Designing a minibinder against a Flavobacteriales KTSC domain protein

One tyrosine on the target was touched by two different parts of the starting binder, with an alanine from a loop and an alanine from a helix both resting against it. The target was a KTSC domain-containing protein from a Flavobacteriales bacterium, and the binder was a miniprotein of 69 residues. Every structure, and every gain, loss or tie described here, was computed rather than measured.

The target sequence: MKKIADSRKLLGTLPSATLQDLSARYKTLMKQHHPDKFTDEKEKAEAESYSKHLIDAYHFLVSIAPETHARNIEEYTLTTGTGAITDWHYQAQTLKLTFGDGTEYEYYHVPSNIYNKFLNNQSSLRFARRHICSSFTRRRLAKKTADEQK

The starting binder: SEEEIEKIKNELEKLAKKHGGEPSEAELEIEGFDEFDPAQLEYRFKVPNASKETIEKIKYQLDLWIAMQ

Predicted structure:
């Protein structure tokens, strides 16, 4: 998955970086590249583009961090343990699972043989809990429910 | 912390007013675990009747402001 490596390169952080390390780098880079520091229109536009990519990279790295997983483990255990898997999508070693509570997770670097076993298993949820849900780098995606509607 | 959440809500209200929203109608929801670092905070917000473009501008400006804290 190239996105993980590209995000780490943009922040200049190692895979072992803590959330505190990620936050410190993020704040430093944002202060250096804040659009308000530039008066030239082209430089300001470049700073805006850079800061938007930096925001995306930072939030992505936070979402996959082991500390984030630890903070959310109770919710994750409930979702993966009690819900059905209602949908899935697999491409380029990235597996997206949708659970019965509407929550979606992406799993990265999932080999195709693991995905094929998931597809062919009589109990896909049991297989996923045993062999996918705790075995690969993952992130929670935004819920698809209309919780942002009135 | 509650003080930090209040500061973020005040900035959201300023940004909503600046970009043509209704500041009194802006709503902030904290979704992530809140430690002592606002940059680790996960949040959502609503500004009723604001366009998608306006919401995106506010989100970007709020993310910038949070990073500078």
């Amino acid at each position: 998955m190239k996105k993980i490596a590209d995000s780490r390169k943009l922040l200049g952080t190692l895979p072992s970086a803590t959330l505190q390390d990620l936050s410190a780098r993020y704040k430093t880079l944002m202060k250096q590249h804040h659009p308000d520091k530039f008066t030239d229109e082209k430089e300001k536009a470049e700073a805006e583009s850079y800061s938007k990519h930096l925001i995306d990279a930072y939030h992505f790295l936070v979402s996959i961090a082991p500390e984030t997983h630890a903070r959310n483990i109770e919710e994750y255990t409930l979702t993966t343990g009690t819900g059905a898997i209602t949908d899935w999508h697999y491409q380029a070693q990235t597996l997206k699972l949708t659970f019965g509570d509407g929550t979606e997770y992406e799993y990265y670097h999932v080999p195709s043989n693991i995905y094929n076993k998931f597809l062919n298993n009589q109990s896909s949820l049991r297989f996923a809990r045993r062999h996918i849900c705790s075995s690969f780098t993952r992130r929670r995606l935004a819920k698809k429910t209309a919780d942002e509607q009135k | 912390s509650e003080e930090e959440i209040e500061k973020i809500k005040n900035e959201l209200e300023k940004l909503a007013k600046k970009h043509g929203g209704e500041p009194s109608e802006a709503e902030l929801e904290i979704e992530g675990f809140d430690e002592f670092d606002p940059a680790q905070l996960e949040y959502r917000f609503k500004v009723p009747n604001a366009s998608k473009e306006t919401i995106e501008k506010i989100k970007y400006q709020l993310d910038l402001w949070i990073a500078m804290q």

That tyrosine was the target's Y26, in a largely helical site. From the binder's loop, A39 touched it and made a backbone hydrogen bond to target Y58, while D37 hydrogen-bonded to target S23 and formed a salt bridge with target K27. The binder's second helix laid Y60, D63, L64, A67 and M68 across a neighbouring surface that included the target's M30, H34 and I55. Each mutant was made from the best design so far, the template, and compared with it.

The first mutant combined F33D, E35K and Y60R, and it was a far poorer predicted binder. It could not be placed reliably on the target. Binder Y60 had lain against the target's E48, K52 and I55 and hydrogen-bonded to its S51. Arginine probably replaced that ring badly and brought a like charge near K52, although the two loop edits may have contributed.

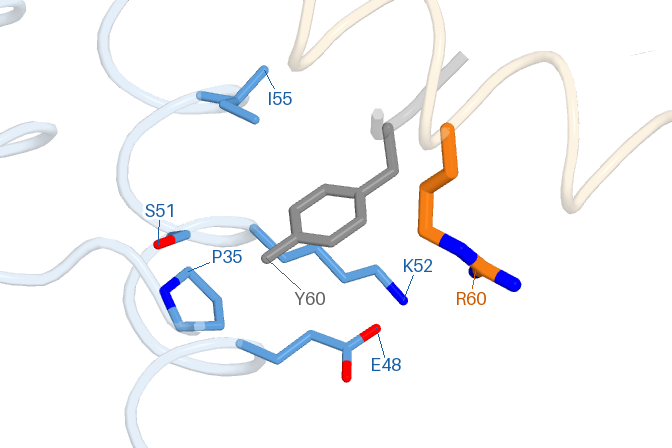
Y60R beside target E48, S51, K52 and I55, with the old side chain gray, the new one orange and the target's residues blue. Throughout, dashed lines are the polar contacts of just the one model drawn; the text follows the consensus of the predictions, so the two can differ.

F33M with F36Y gave a predicted gain. Binder residue 33 only grazed target R71, before and after, and residue 36 had no lasting contact in either form, so the contacts did not explain the improvement. This mutant became the template.

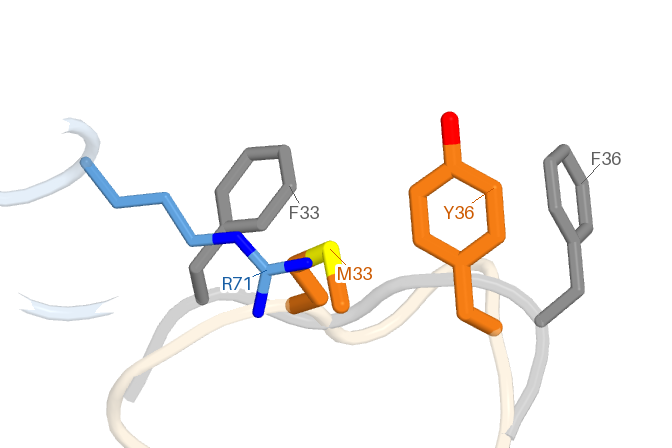
F33M and F36Y, shown with target R71.

P48L and N49H together left predicted binding essentially unchanged, and the template stayed. Neither loop position held a steady contact. The binder shifted, giving up the polar bonds of D37 and A39 while its D63 gained a hydrogen bond to target H59, which may have compensated.

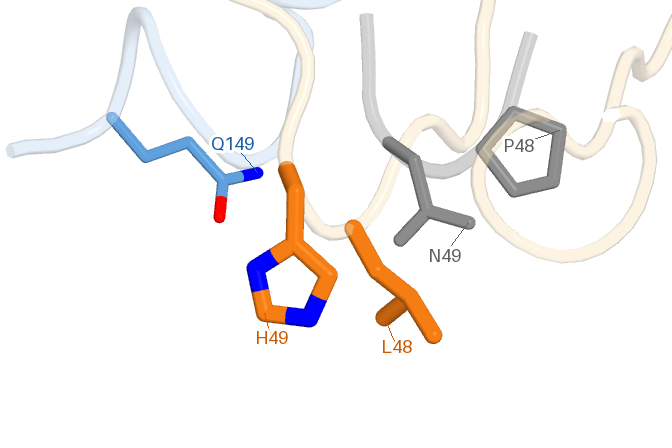
P48L and N49H, shown with target Q149.

E31M, Q40A and L64M produced a predicted loss, with no trustworthy placement. In the template, binder E31 formed a salt bridge with target R140, Q40 brushed the surface around target L19, and L64 sat against target M30, H34 and P35. Removing the charge or reshaping that hydrophobic contact could each have been costly.

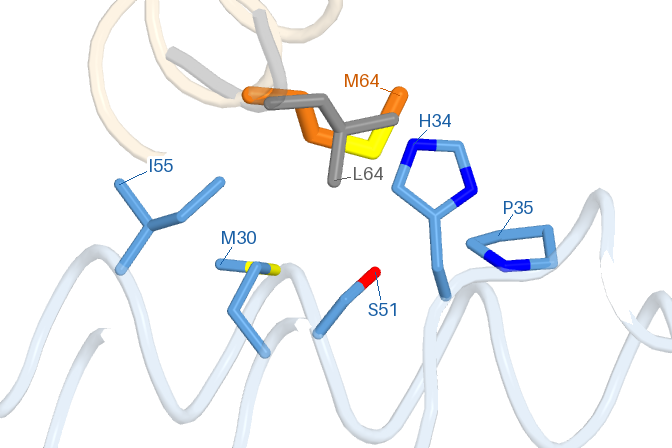
L64M among target M30, H34, P35, S51 and I55.

The mutant carrying D37T and Y60F was a poorer predicted binder. Phenylalanine kept the ring's packing but lacked the hydroxyl that bonded to target S51. Threonine traded the aspartate's bonds with target S23 and K27 for contact with L19 and V62, and the binder moved, breaking A39's bond to target Y58. The new packing apparently did not repay the polar losses.

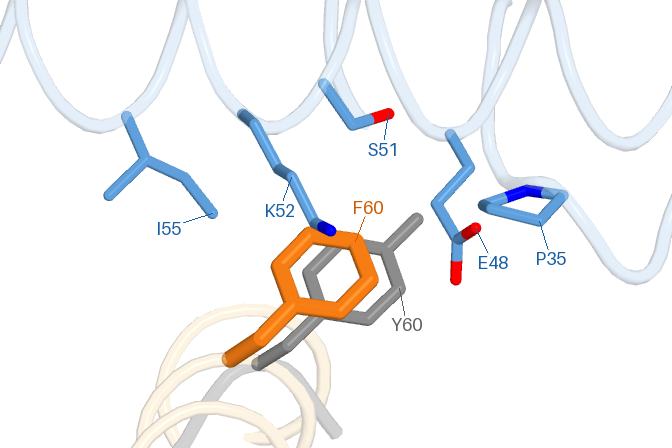
Y60F beside target E48, S51, K52 and I55.

Pairing D63Q with A67S led to a predicted loss. Glutamine still touched target I55, and serine still touched target Y26 and M30, though a hydroxyl may have suited that greasy spot less than a methyl. The binder shifted, and D37 and A39 lost their polar bonds.

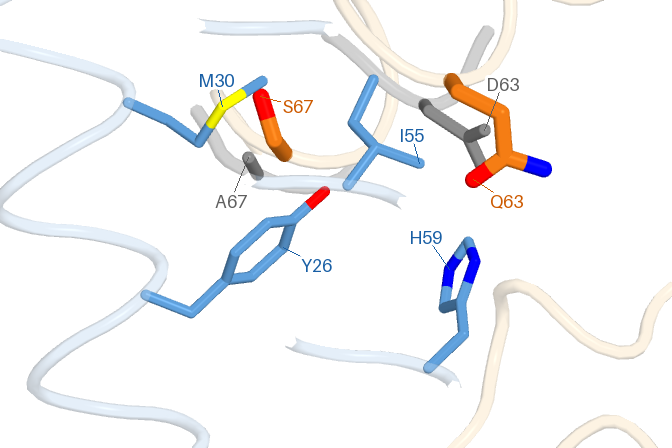
D63Q and A67S near target Y26, M30, I55 and H59.

M33F, A39P and D63Q made a poorer predicted binder. The restored phenylalanine found no steady partner, and Q63 added a hydrogen bond to target H59. Proline, which has no backbone NH to donate, kept neither of A39's contacts with target Y26 and Y58, and D37 came away from its partners as the binder moved.

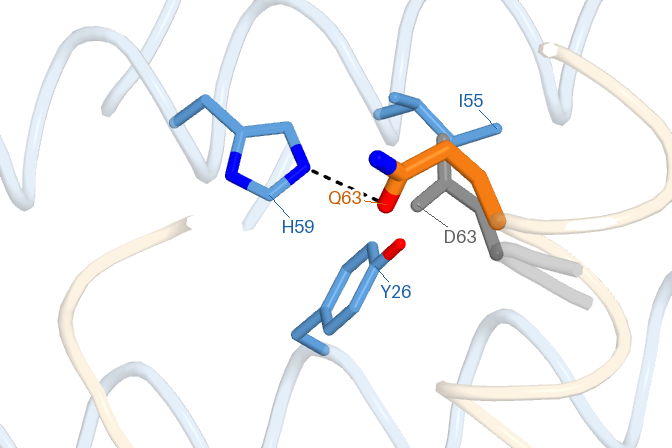
D63Q with target Y26, I55 and H59.

With A39K and E42D, the predicted loss was large, and the binding position became uncertain. Binder E42 had only skimmed target R140, which made the lysine the likelier cause. It put a long, positive side chain where a methyl had fitted against target Y26, near the target's own K27.

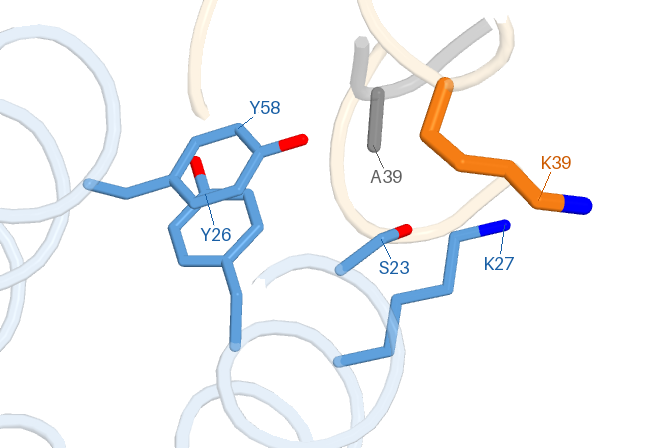
A39K near target S23, Y26, K27 and Y58.

R44E plus D63P was a much poorer predicted binder, and no dependable complex emerged. Binder R44 had made just a glancing contact with target K143, whereas D63 had rested on target I55. Proline interrupts helical hydrogen bonding, so it may have distorted the helix carrying much of the interface.

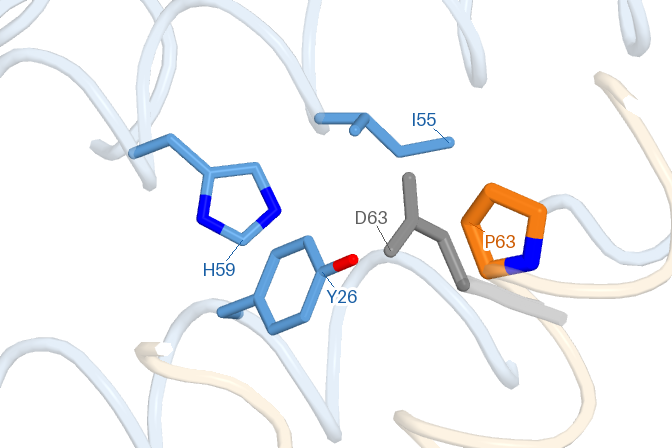
D63P with target Y26, I55 and H59.

A39D and Y60D brought a large predicted loss and left the binder without a credible position. Both edits put a carboxylate where the binder had packed on the target. Aspartate at 60 was also presumably too short to cover target I55, and it may have been repelled by target E48.

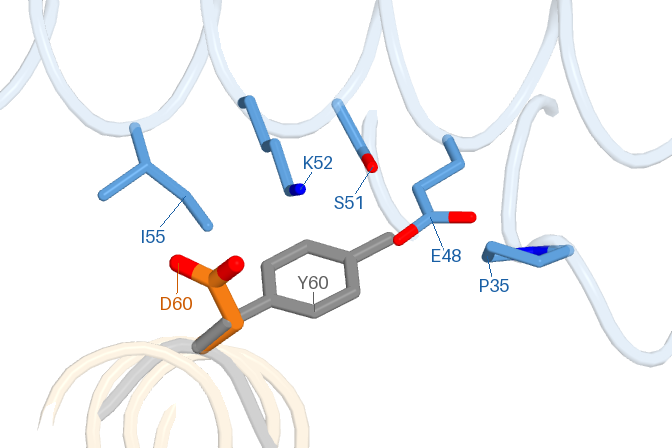
Y60D laid onto the template's pose, beside target E48, S51, K52 and I55.

The combination of R44W, V47D and Y60F was a far poorer predicted binder, with no reliable arrangement. The earlier Y60F mutant had still docked, so the missing hydroxyl was probably not the whole story. Binder V47 had no steady target contact, and a charge there might have disturbed the binder's own fold.

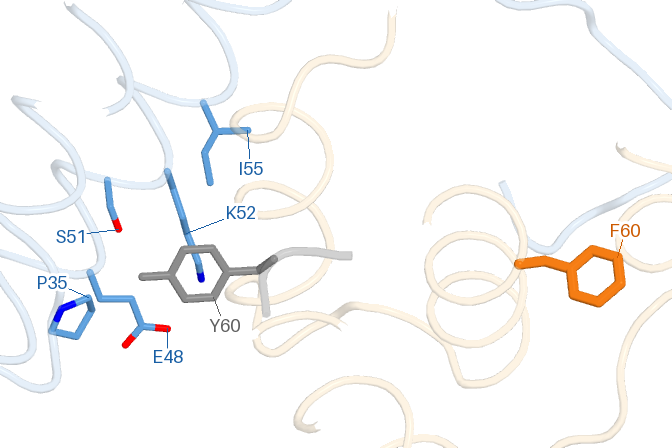
Y60F laid onto the template's pose, with target P35, E48, S51, K52 and I55.

K46R, I55A and L64V caused a large predicted loss, and the docking was unresolved. The binder's K46 and I55 had contributed little direct contact. Valine at 64, shorter than leucine and less comfortable in a helix, may have failed to reach the target's M30, H34 and P35.

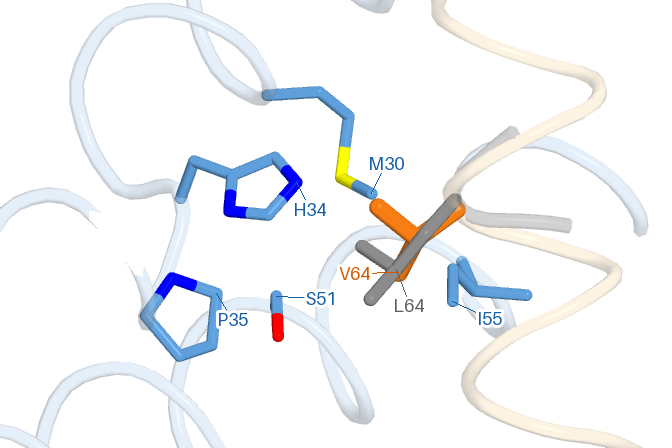
L64V facing target M30, H34 and P35.

D63T with L64K yielded a much poorer predicted binder that had no convincing placement. Lysine brought a charge to the largely nonpolar patch that leucine had covered, while threonine, a weak helix former, replaced the residue touching target I55. Either could have unsettled the helix's fit.

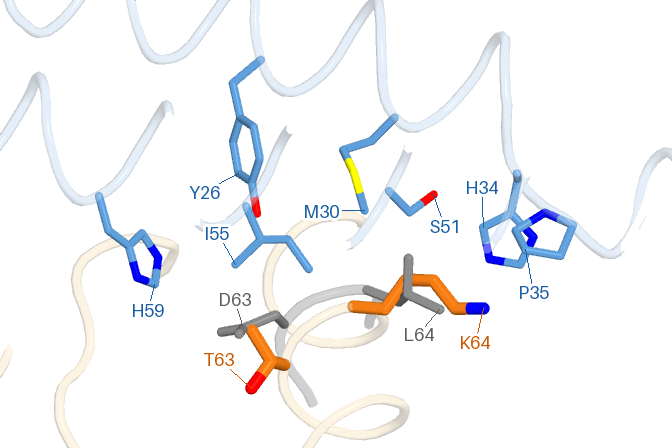
D63T and L64K near target M30, H34, P35, I55 and H59.

For D37N and L64Q, the result was a large predicted loss, with the complex poorly defined. Asparagine could not form the aspartate's salt bridge to target K27, and glutamine offered a polar amide to target M30 and P35. The loop and the helix were thus probably weakened together.

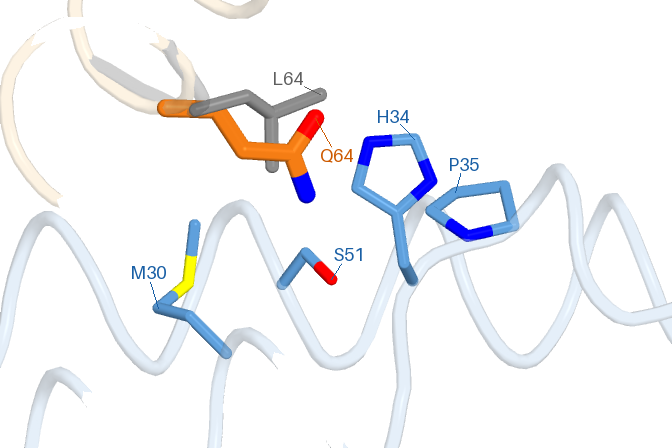
L64Q facing target M30, H34, P35 and S51.

M33T, R44I and Y60Q added up to a far poorer predicted binder, whose position was in doubt. The first two edits replaced marginal contacts. Glutamine at 60 could in principle still hydrogen-bond, but it lacked the broad ring that had lain along target K52 and I55.

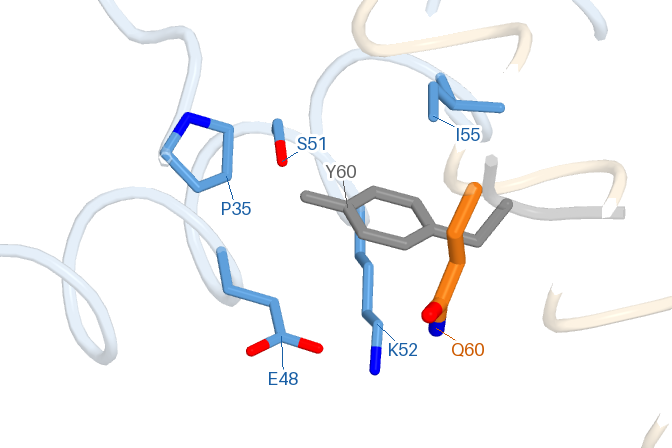
Y60Q laid onto the template's pose, beside target E48, S51, K52 and I55.

A39W, L64T and M68D resulted in a large predicted loss, and no clear binding mode remained. Tryptophan was probably too bulky for the alanine's place by target Y26. Threonine and aspartate also stripped hydrophobic surface from the helix, including the methionine that had leaned on target K31 and H34.

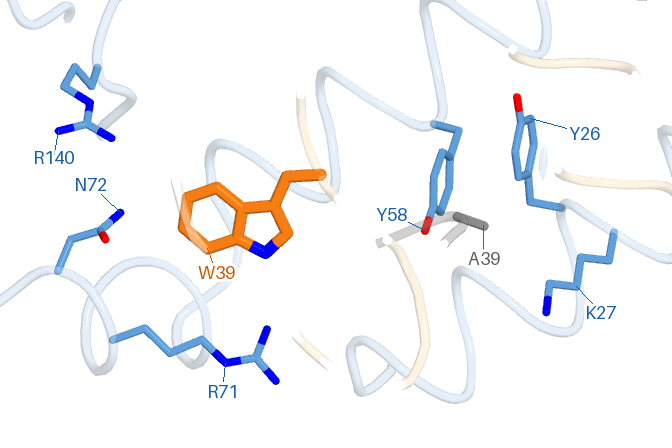
A39W laid onto the template's pose, near target Y26, K27, Y58 and R71.

The mutant with Q40R, R44G and Y60M was a much poorer predicted binder and could not be docked with confidence. Methionine had neither the ring nor the hydroxyl of Y60. Arginine at 40 may have been repelled by target R71, and glycine may have loosened the binder's second strand.

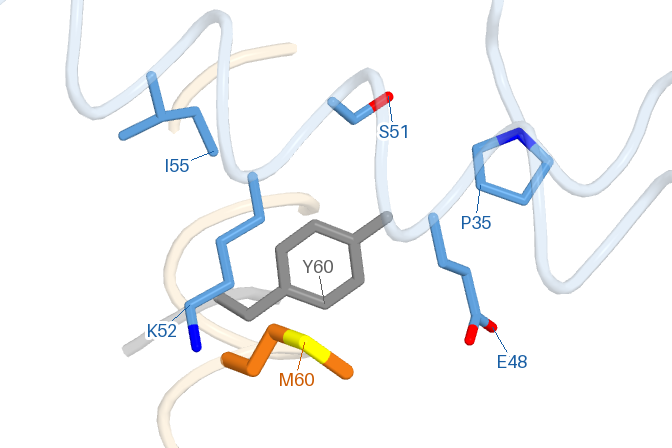
Y60M beside target E48, S51, K52 and I55.

A26V, A39P and Q40V gave a predicted loss. Binder residue 26 stayed clear of the target. Proline at 39 again lost touch with target Y26 and Y58, and D37's bonds broke as the binder shifted. Valine at 40 settled against target R71, but this and the loop's other new packing seemingly fell short.

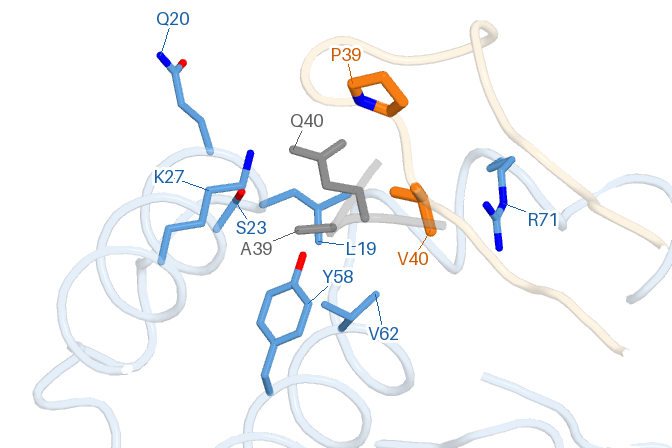
A39P and Q40V near target L19, S23, Y58, V62 and R71.

M33Q, Q40L and I55V made a far better predicted binder, which became the template. Where glutamine at 40 had only brushed the target, leucine packed against its L19, S23 and V62, and binder A39 gained packing on target Y58. The binder's Q33 and V55 made no steady contact. Covering that hydrophobic patch with the loop's polar bonds intact was the likeliest reason, though Q40L was never tried alone.

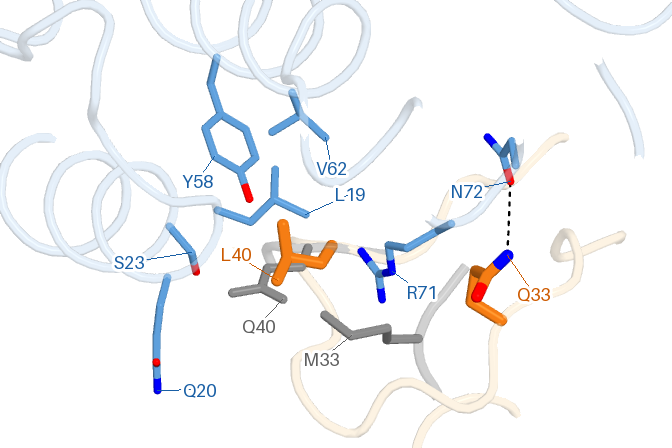
M33Q and Q40L with target L19, S23, Y58, V62 and R71.

That mutant was the best overall, a far better predicted binder than the start, with a confidently modelled interface. It differed from the start by F33Q, F36Y, Q40L and I55V.

The final binder: SEEEIEKIKNELEKLAKKHGGEPSEAELEIEGQDEYDPALLEYRFKVPNASKETVEKIKYQLDLWIAMQ

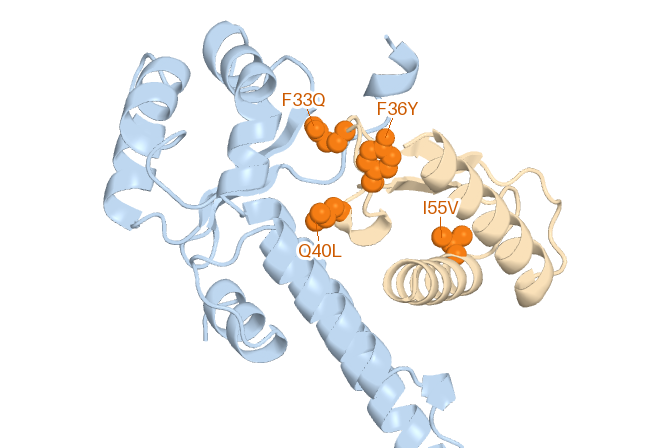
The final complex, with the target pale blue, the binder pale orange and the side chains that differ from the start as orange spheres.

What this target wanted had to be inferred from edits made in groups. In the binder's loop, the predictions favored aspartate at 37 for target S23 and K27, a small alanine at 39 against target Y26 and Y58, and leucine at 40 over target L19 and V62. Glutamates at 31, 35 and 42 complemented the target's R140 and R71 in the final model. On the helix, they favored tyrosine at 60, with its ring on target K52 and I55 and its hydroxyl on S51. The best design also kept D63 against target I55, and nonpolar L64, A67 and M68 around target M30 and H34.

The predictions argued against bulk, charge or proline at binder position 39, removing the charge at 37, and proline within the helix. Every mutant that replaced Y60 or L64 was a poorer predicted binder, even when the replacement was chemically similar.